The target was an Immunity protein 40 domain-containing protein from Pseudomonadota, and the sequence used may represent one domain of it. Its binding site was a largely nonpolar stretch of strands and loops, bordered by acidic side chains.

Target sequence: MSDLDLLPKYLADKSISEQEIVLPTAEAIEAIDILESQGYLVLGWEGWVKSSNGVIGHQNAPQGTISLEGLSVASAAQLCRETIQKEAAQWLTSNQGSKDELHICITV

Starting minibinder, 67 residues: MDFIKDYLKKISESDSPQFELLNLLKEIRYYFIENGLTGKKDLEKYQEIAKSIIKYVDENVIKPRQQ

Backbone model:
């Protein structure tokens, strides 16, 4: 069993990790919505970058955040969605033309 | 879970306490999974522990540094 079992199969199948929820930005936001709706606290997130040759690393990835102010389910989810959207947009701007793929690791 | 105390000391000494805190929470979750604590009640218990640790680190490490 893993945290991916908390998600519907169509989202879980898109994770690049077998143990953690590691999804492209839009899918990560959808996963946060689902976790919030089920009453789970989203504790934080960090960026993972999958290079075009399949190497996964944190080099040049957004650092993410932790839900310090959002001890409630709703506040934690909102903080994570807002910071993901901001940092993913900044990453895309800084990495235009790259074949690298940003993914978001969600901690629940 | 004796590793939690060692990790809290590491967090208190870190230049990046929020990221070390996230790593601690992941290690606790892995501990639950490795010990077969994978049910819904186990996840709820894990999240109660996580909330307590987050509050402790925020009040004793992060907020004092923001002065």
């Amino acid at each position: 069993m893993s945290d991916l079992d908390l998600l519907p199969k169509y989202l879980a199948d898109k994770s690049i990790s077998e143990q953690e929820i590691v999804l492209p930005t839009a899918e990560a936001i959808e996963a946060i919505d689902i976790l919030e709706s089920q009453g789970y606290l989203v504790l934080g997130w960090e960026g993972w970058v999958k290079s075009s040759n399949g190497v996964i690393g944190h080099q040049n990835a957004p650092q993410g955040t932790i839900s310090l102010e959002g001890l409630s389910v709703a506040s934690a989810a909102q903080l994570c969605r807002e910071t993901i959207q901001k940092e993913a947009a900044q990453w895309l701007t800084s990495n235009q033309g790259s074949k690298d793929e940003l993914h978001i690791c969600i901690t629940v | 879970m004796d590793f939690i105390k060692d990790y809290l000391k590491k967090i208190s000494e870190s230049d990046s306490p929020q990221f070390e805190l996230l790593n601690l929470l992941k290690e606790i979750r892995y501990y639950f999974i490795e010990n077969g604590l994978t049910g819904k009640k186990d996840l709820e218990k894990y999240q109660e522990i996580a909330k307590s640790i987050i509050k402790y680190v925020d009040e004793n490490v992060i907020k004092p540094r923001q002065q």

The binder met this site mainly with its second and third helices. They covered target L41, L43, I66 and L68 and reached the acidic target residues D3, E20 and E46. All structures and outcomes here were computed rather than measured, so every effect on binding is a prediction. Each design was made from the template, meaning the best design up to that point, and all substitutions were in the binder.

The first design carried F19V in helix 2, where the phenylalanine only grazed target Q63. It was predicted to be tolerated, and the template stayed as it was. Valine packed against Q63, suggesting that a large aromatic ring was unnecessary here.

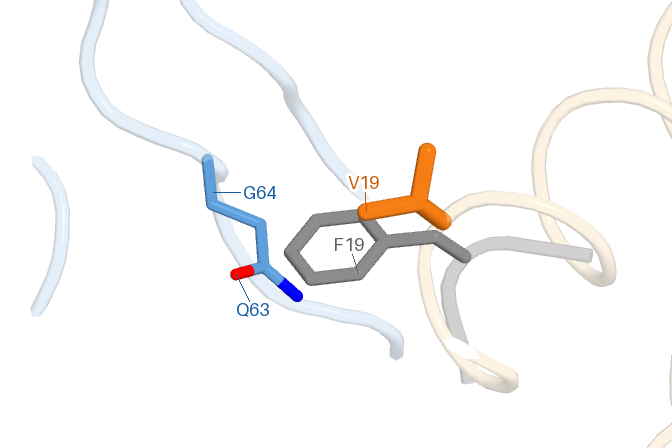
Binder F19V beside target Q63 and G64, with the old side chain in gray, the new one in orange and target residues in blue. Only one of the repeated predictions is pictured each time, with dashes for its possible hydrogen bonds; some don't hold up in repeat predictions, and the text doesn't count them.

The next design combined L25G in helix 2 with Y46F in helix 3. Both original residues rested on target L43. The result was a large predicted loss, and the complex could not be modeled reliably. Glycine removes a packing side chain and tends to loosen helices, while phenylalanine lacks the tyrosine hydroxyl, but their effects were not separated.

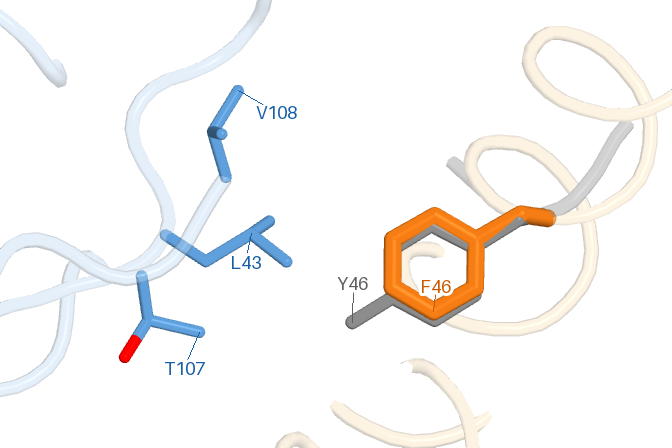
Y46F laid onto the template's pose, near target L43, T107 and V108.

I33V shortened a helix 2 residue that lightly brushed target M1. The design was level with the template by the score and was not kept. Valine made the same marginal contact, so the missing methyl group probably contributed little.

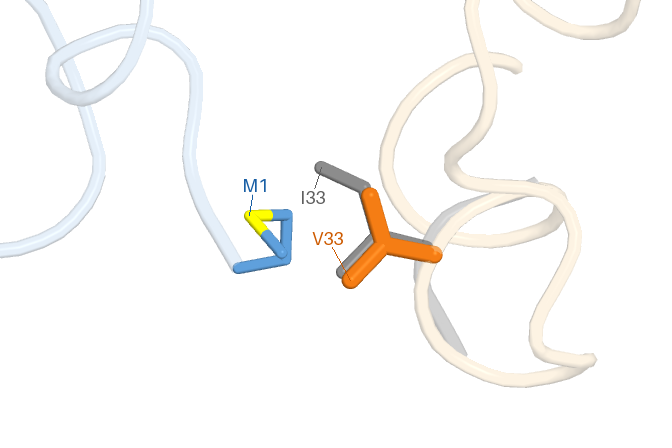
I33V beside target M1.

R29M replaced a helix 2 arginine that formed a salt bridge with target D3. This was predicted to be damaging, and no dependable binding pose emerged. In this template no other binder residue paired with D3, so methionine may have left that carboxylate without a polar partner.

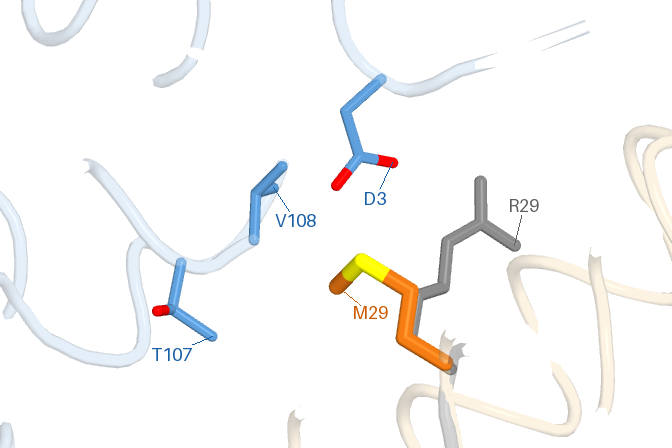
R29M laid onto the template's pose, near target D3, T107 and V108.

K26L and K51Y were made together. K26 in helix 2 formed salt bridges with target E20 and E46, and K51 in helix 3 lay against target L41. The design was far inferior by the score, and its placement was uncertain. Leucine cannot compensate neighboring carboxylates, although the bulky tyrosine may also have been at fault.

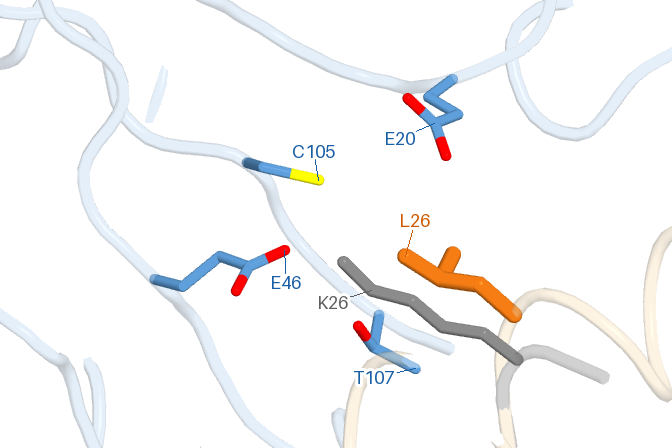
K26L among target E20, E46, C105 and T107.

Y30R exchanged a helix 2 tyrosine that both packed against target E20 and hydrogen-bonded to it. There was neither a predicted gain nor a loss, and tyrosine was retained. Arginine scarcely reached E20, showing that an opposite charge placed nearby need not form a salt bridge.

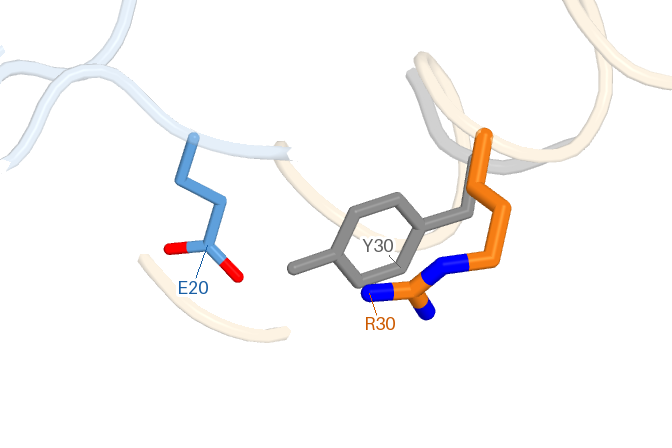
Y30R beside target E20.

In helix 3, I54L altered the branching of a side chain that sat on target L68. The substitution was predicted to be tolerated but was not adopted. Leucine touched target I66 and L71 as well as L68, yet this wider contact brought no clear benefit.

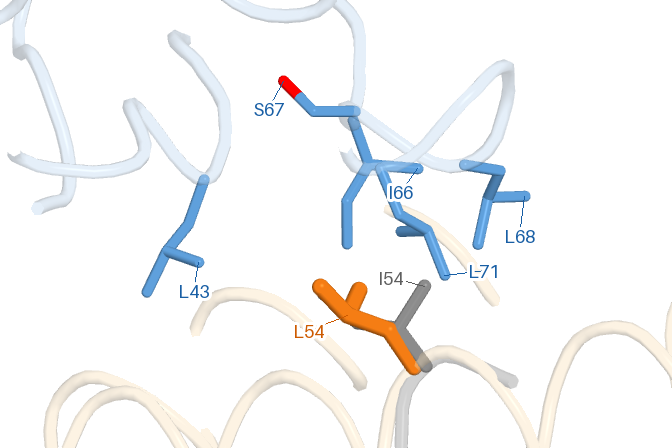
I54L among target L43, I66, S67, L68 and L71.

L25P was then paired with I54T, changing residues that contacted target L43 and L68, respectively. A large predicted loss followed, with no trustworthy model of the complex. Proline could have disrupted helix 2, and threonine put a hydroxyl at a nonpolar contact. Either or both may have been responsible.

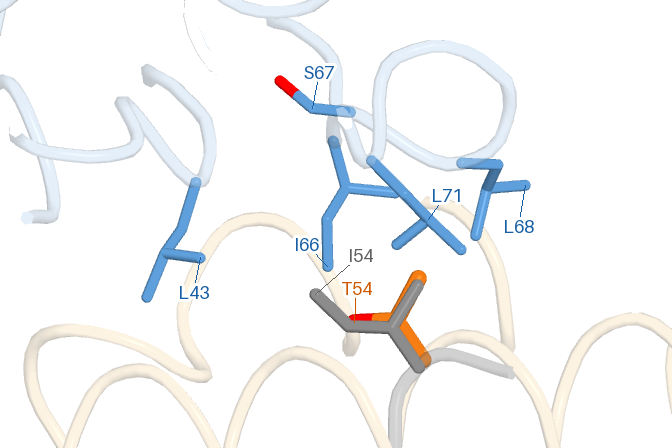
I54T laid onto the template's pose, near target L43, I66, L68 and L71.

Y46R placed a positive charge in helix 3, where tyrosine had leaned on target L43. This design was far superior by the score and became the template. R46 formed a salt bridge with target D3 and a hydrogen bond to the backbone of target V108. Binder R29 also gained packing and a salt bridge with target E20, and a hydrogen bond to the backbone of target Q19. Arginine probably suited this position because its long side chain could serve both a carboxylate and a backbone oxygen.

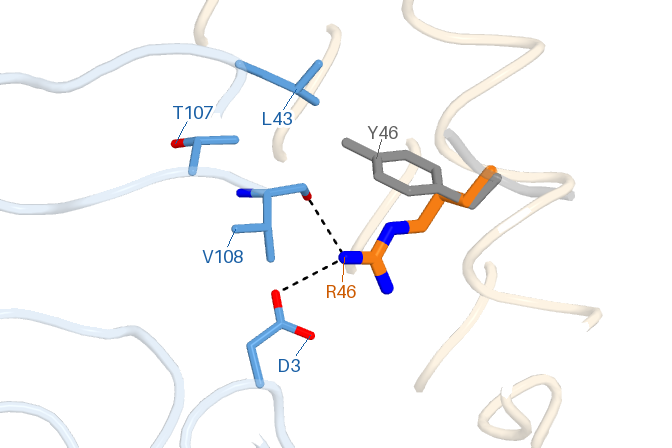
Y46R among target D3, L43, T107 and V108.

F19V was tried again, now with I54M. In the template, F19 skimmed target E46 and Q63, while I54 lay on target L68 and L71. The pair gave a predicted gain, and both substitutions were carried forward. V19 packed against Q63, and M54 extended across target I66, S67, L68 and L71, although binder R29 lost its salt bridge to target E20 and binder I62 lost contact with target L68. Flexible methionine may have fitted this loop well. The earlier neutrality of F19V pointed toward I54M, but methionine was not tested alone.

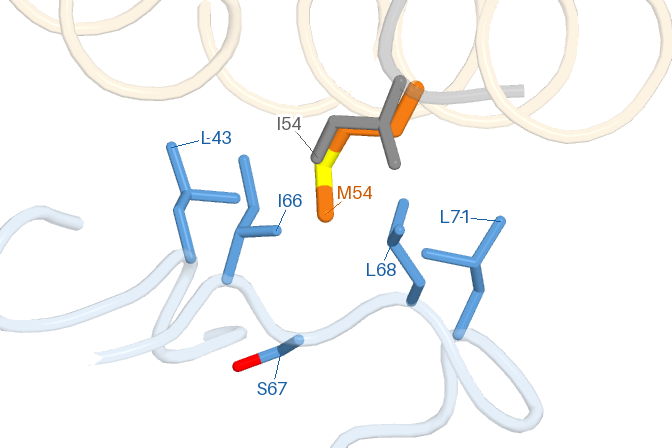
I54M among target L43, I66, S67, L68 and L71.

R29N removed an arginine that now lay against target D3 and E20, formed a salt bridge with D3 and hydrogen-bonded to the backbone of target Q19. It was predicted to be advantageous and entered the template. N29 hydrogen-bonded to the backbone of target V108, and binder L22 gained contact with target W45. With binder R46 already paired with D3, a second positive charge was probably dispensable. The earlier R29M design had lacked both that support and a polar replacement.

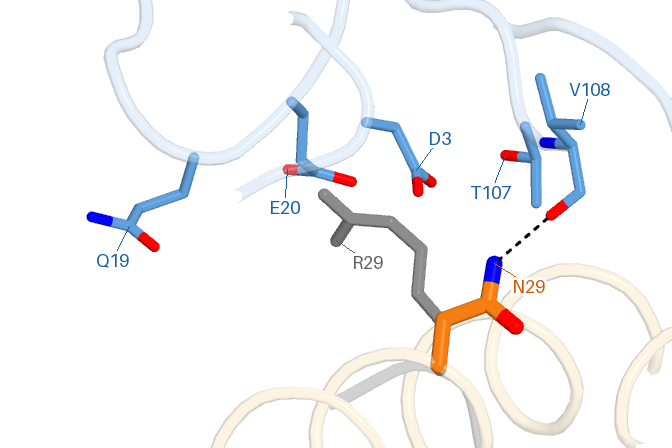
R29N among target D3, Q19, E20, T107 and V108.

L21M and K26Q changed two helix 2 residues, the leucine resting on target I66 and the lysine bridging target E20 and E46. Together they were predicted to be severely damaging, and the binder could not be placed with confidence. Glutamine can donate hydrogen bonds but cannot replace a charge, which offered one explanation, though a poor methionine fit could not be excluded.

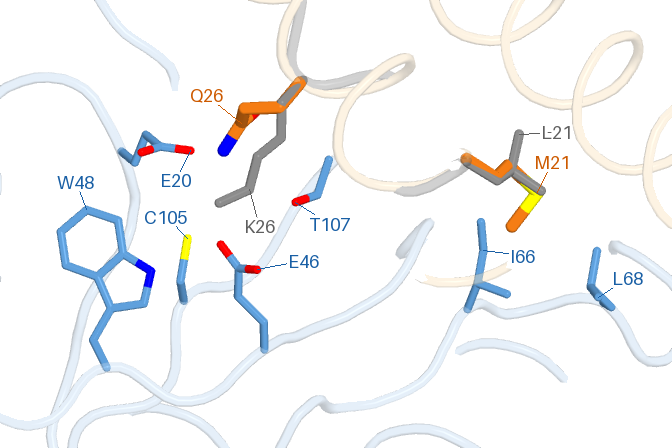
K26Q and L21M laid onto the template's pose, near target E20, E46, I66 and L68.

Another design combined N29K with Q47L. N29 bonded to the backbone of target V108, while Q47 in helix 3 packed against target L41 and hydrogen-bonded to its backbone. The predicted loss was large. K29 formed a salt bridge with target D3 and L47 still touched L41, but both backbone hydrogen bonds were gone. Packing also lapsed between binder Y30 and target E20, and between binder L43 and target L6. The added salt bridge apparently could not repay these combined losses.

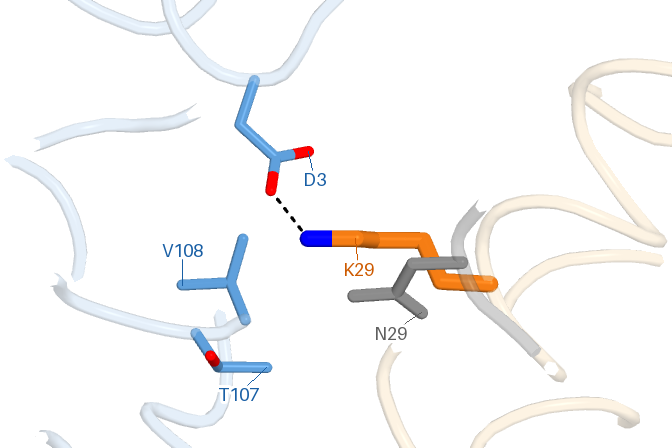
N29K near target D3, T107 and V108.

K40Y introduced an aromatic ring early in helix 3, where lysine had no persistent contact with the target. By the score the design was far inferior, and it lacked a reliable pose. The contacts did not explain this result, though an effect on the binder's own fold was possible.

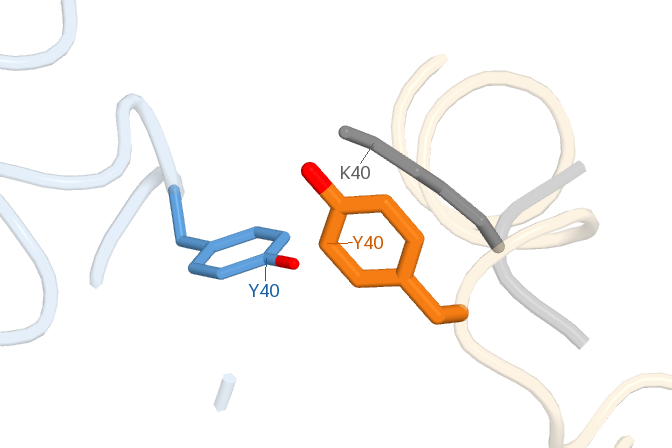
Binder K40Y laid onto the template's pose, near target Y40.

D58E lengthened an acidic helix 3 side chain that touched target L68. It was predicted to be tolerated, leaving the template unchanged. E58 kept that contact, packed against target E69 and hydrogen-bonded to its backbone, but also approached its negative charge. Binder V19 lost its packing with target Q63, as did binder M54 with target S67 and L71. These effects may have canceled.

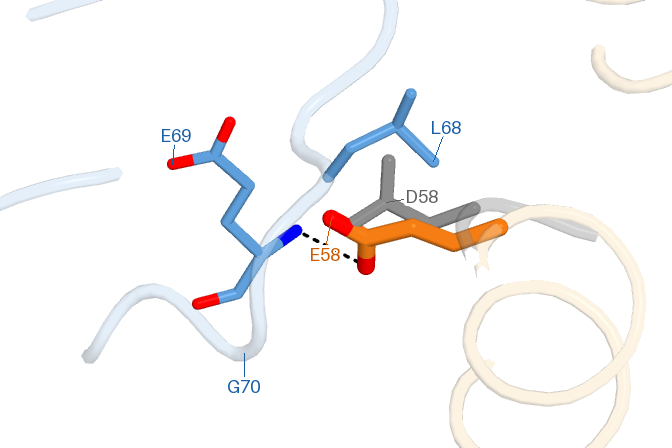
D58E beside target L68, E69 and G70.

L21E and N23V were introduced together in helix 2, where L21 covered target I66 and N23 made only glancing contact with target E46. The outcome was a large predicted loss, with the binding arrangement unresolved. Placing a carboxylate against a nonpolar residue was probably costly, and valine, a relatively poor helix former, may have added to the cost.

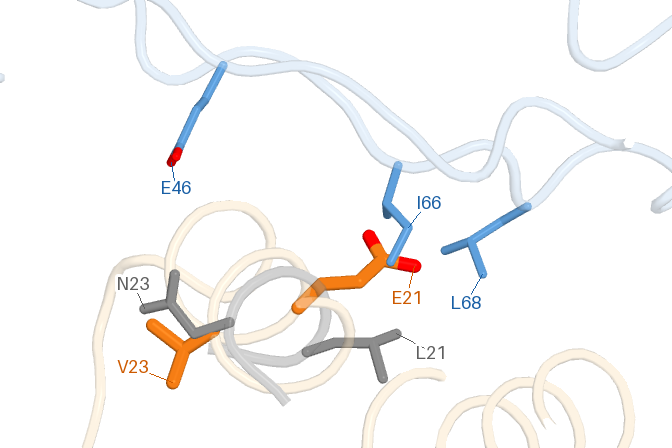
L21E and N23V laid onto the template's pose, near target E46, I66 and L68.

L25A trimmed the helix 2 leucine that sat against target L43. This single substitution was predicted to be highly damaging. Alanine hardly reached target L43 and T107, and binder M54 lost contact with target L71. Because alanine favors helices, the likely cause was missing nonpolar bulk, which may also have affected the earlier glycine and proline designs.

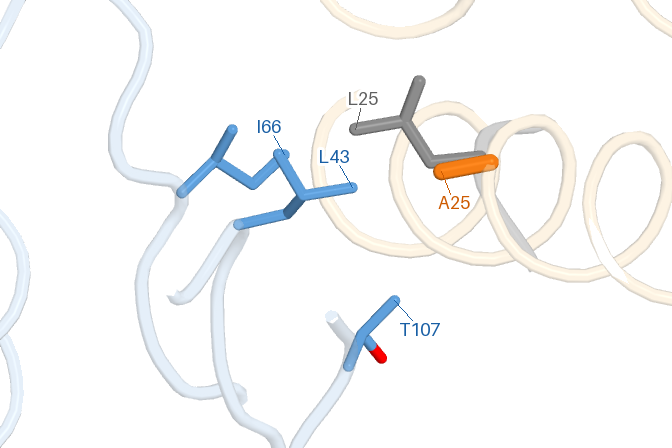
L25A near target L43, I66 and T107.

Q47D replaced the glutamine that lay on target L41 and bonded to its backbone. The design proved far inferior by the score and gave no convincing pose. Aspartate is shorter, negatively charged and lacks an amide donor, so it probably could not preserve the hydrogen bond, which the Q47L design had also lost.

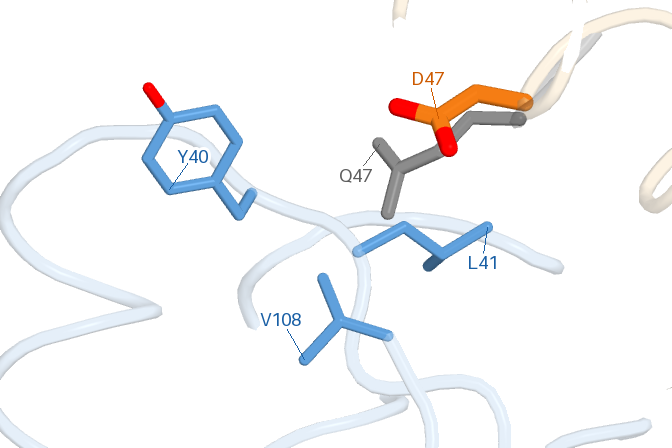
Q47D laid onto the template's pose, near target Y40, L41 and V108.

K26E reversed the charge of the lysine paired with target E20 and E46. It produced a predicted loss and was not kept. E26 packed against target T107 and hydrogen-bonded to it, but lost both salt bridges and sat near the like charge of E46. This supported a preference for positive charge here. Since the loss was milder than in the K26L and K26Q designs, their accompanying substitutions may have mattered too.

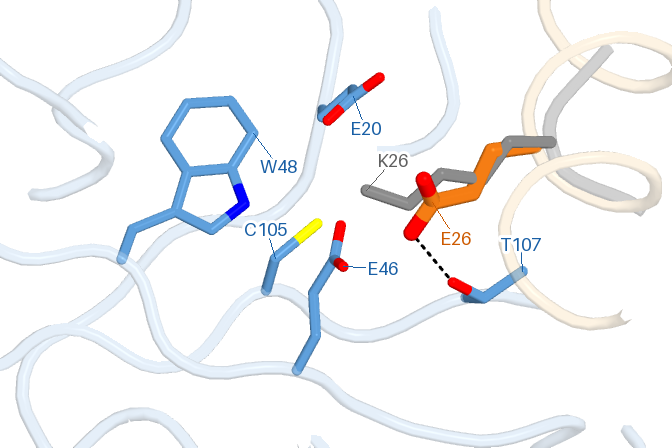
K26E among target E20, E46, W48, C105 and T107.

The best design overall carried F19V, R29N, Y46R and I54M. It was far superior to the starting binder by the score, and its interface was modeled with confidence.

Final sequence: MDFIKDYLKKISESDSPQVELLNLLKEINYYFIENGLTGKKDLEKRQEIAKSIMKYVDENVIKPRQQ

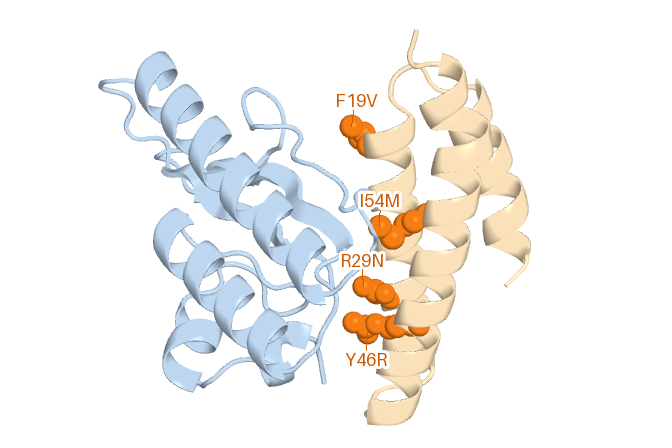
The final complex, with the target in pale blue, the binder in pale orange and the side chains changed by F19V, R29N, Y46R and I54M as orange spheres.

The predictions favored a binder with a well-filled nonpolar center. A bulky leucine at position 25 covered target L43, L21 lay on target I66, L22 met target G44, W45 and T107, and a flexible methionine at 54 spread over the target loop from I66 to L71. Around this center they favored precisely placed positive charges, with lysine at 26 facing target E20 and E46, and arginine at 46 reaching target D3 and the V108 backbone. Neutral amides suited exposed target backbone: glutamine at 47 for L41 and, once binder R46 was present, asparagine at 29 for V108. Binder positions 19, 30, 33 and 58 accepted the alternatives tried.

The predictions argued against shrinking binder L25, placing an acid at 26 or 47, leaving target D3 without a partner, and introducing tyrosine at binder position 40. Less directly, the paired substitutions also argued against helix breakers at 25 and a charge at 21.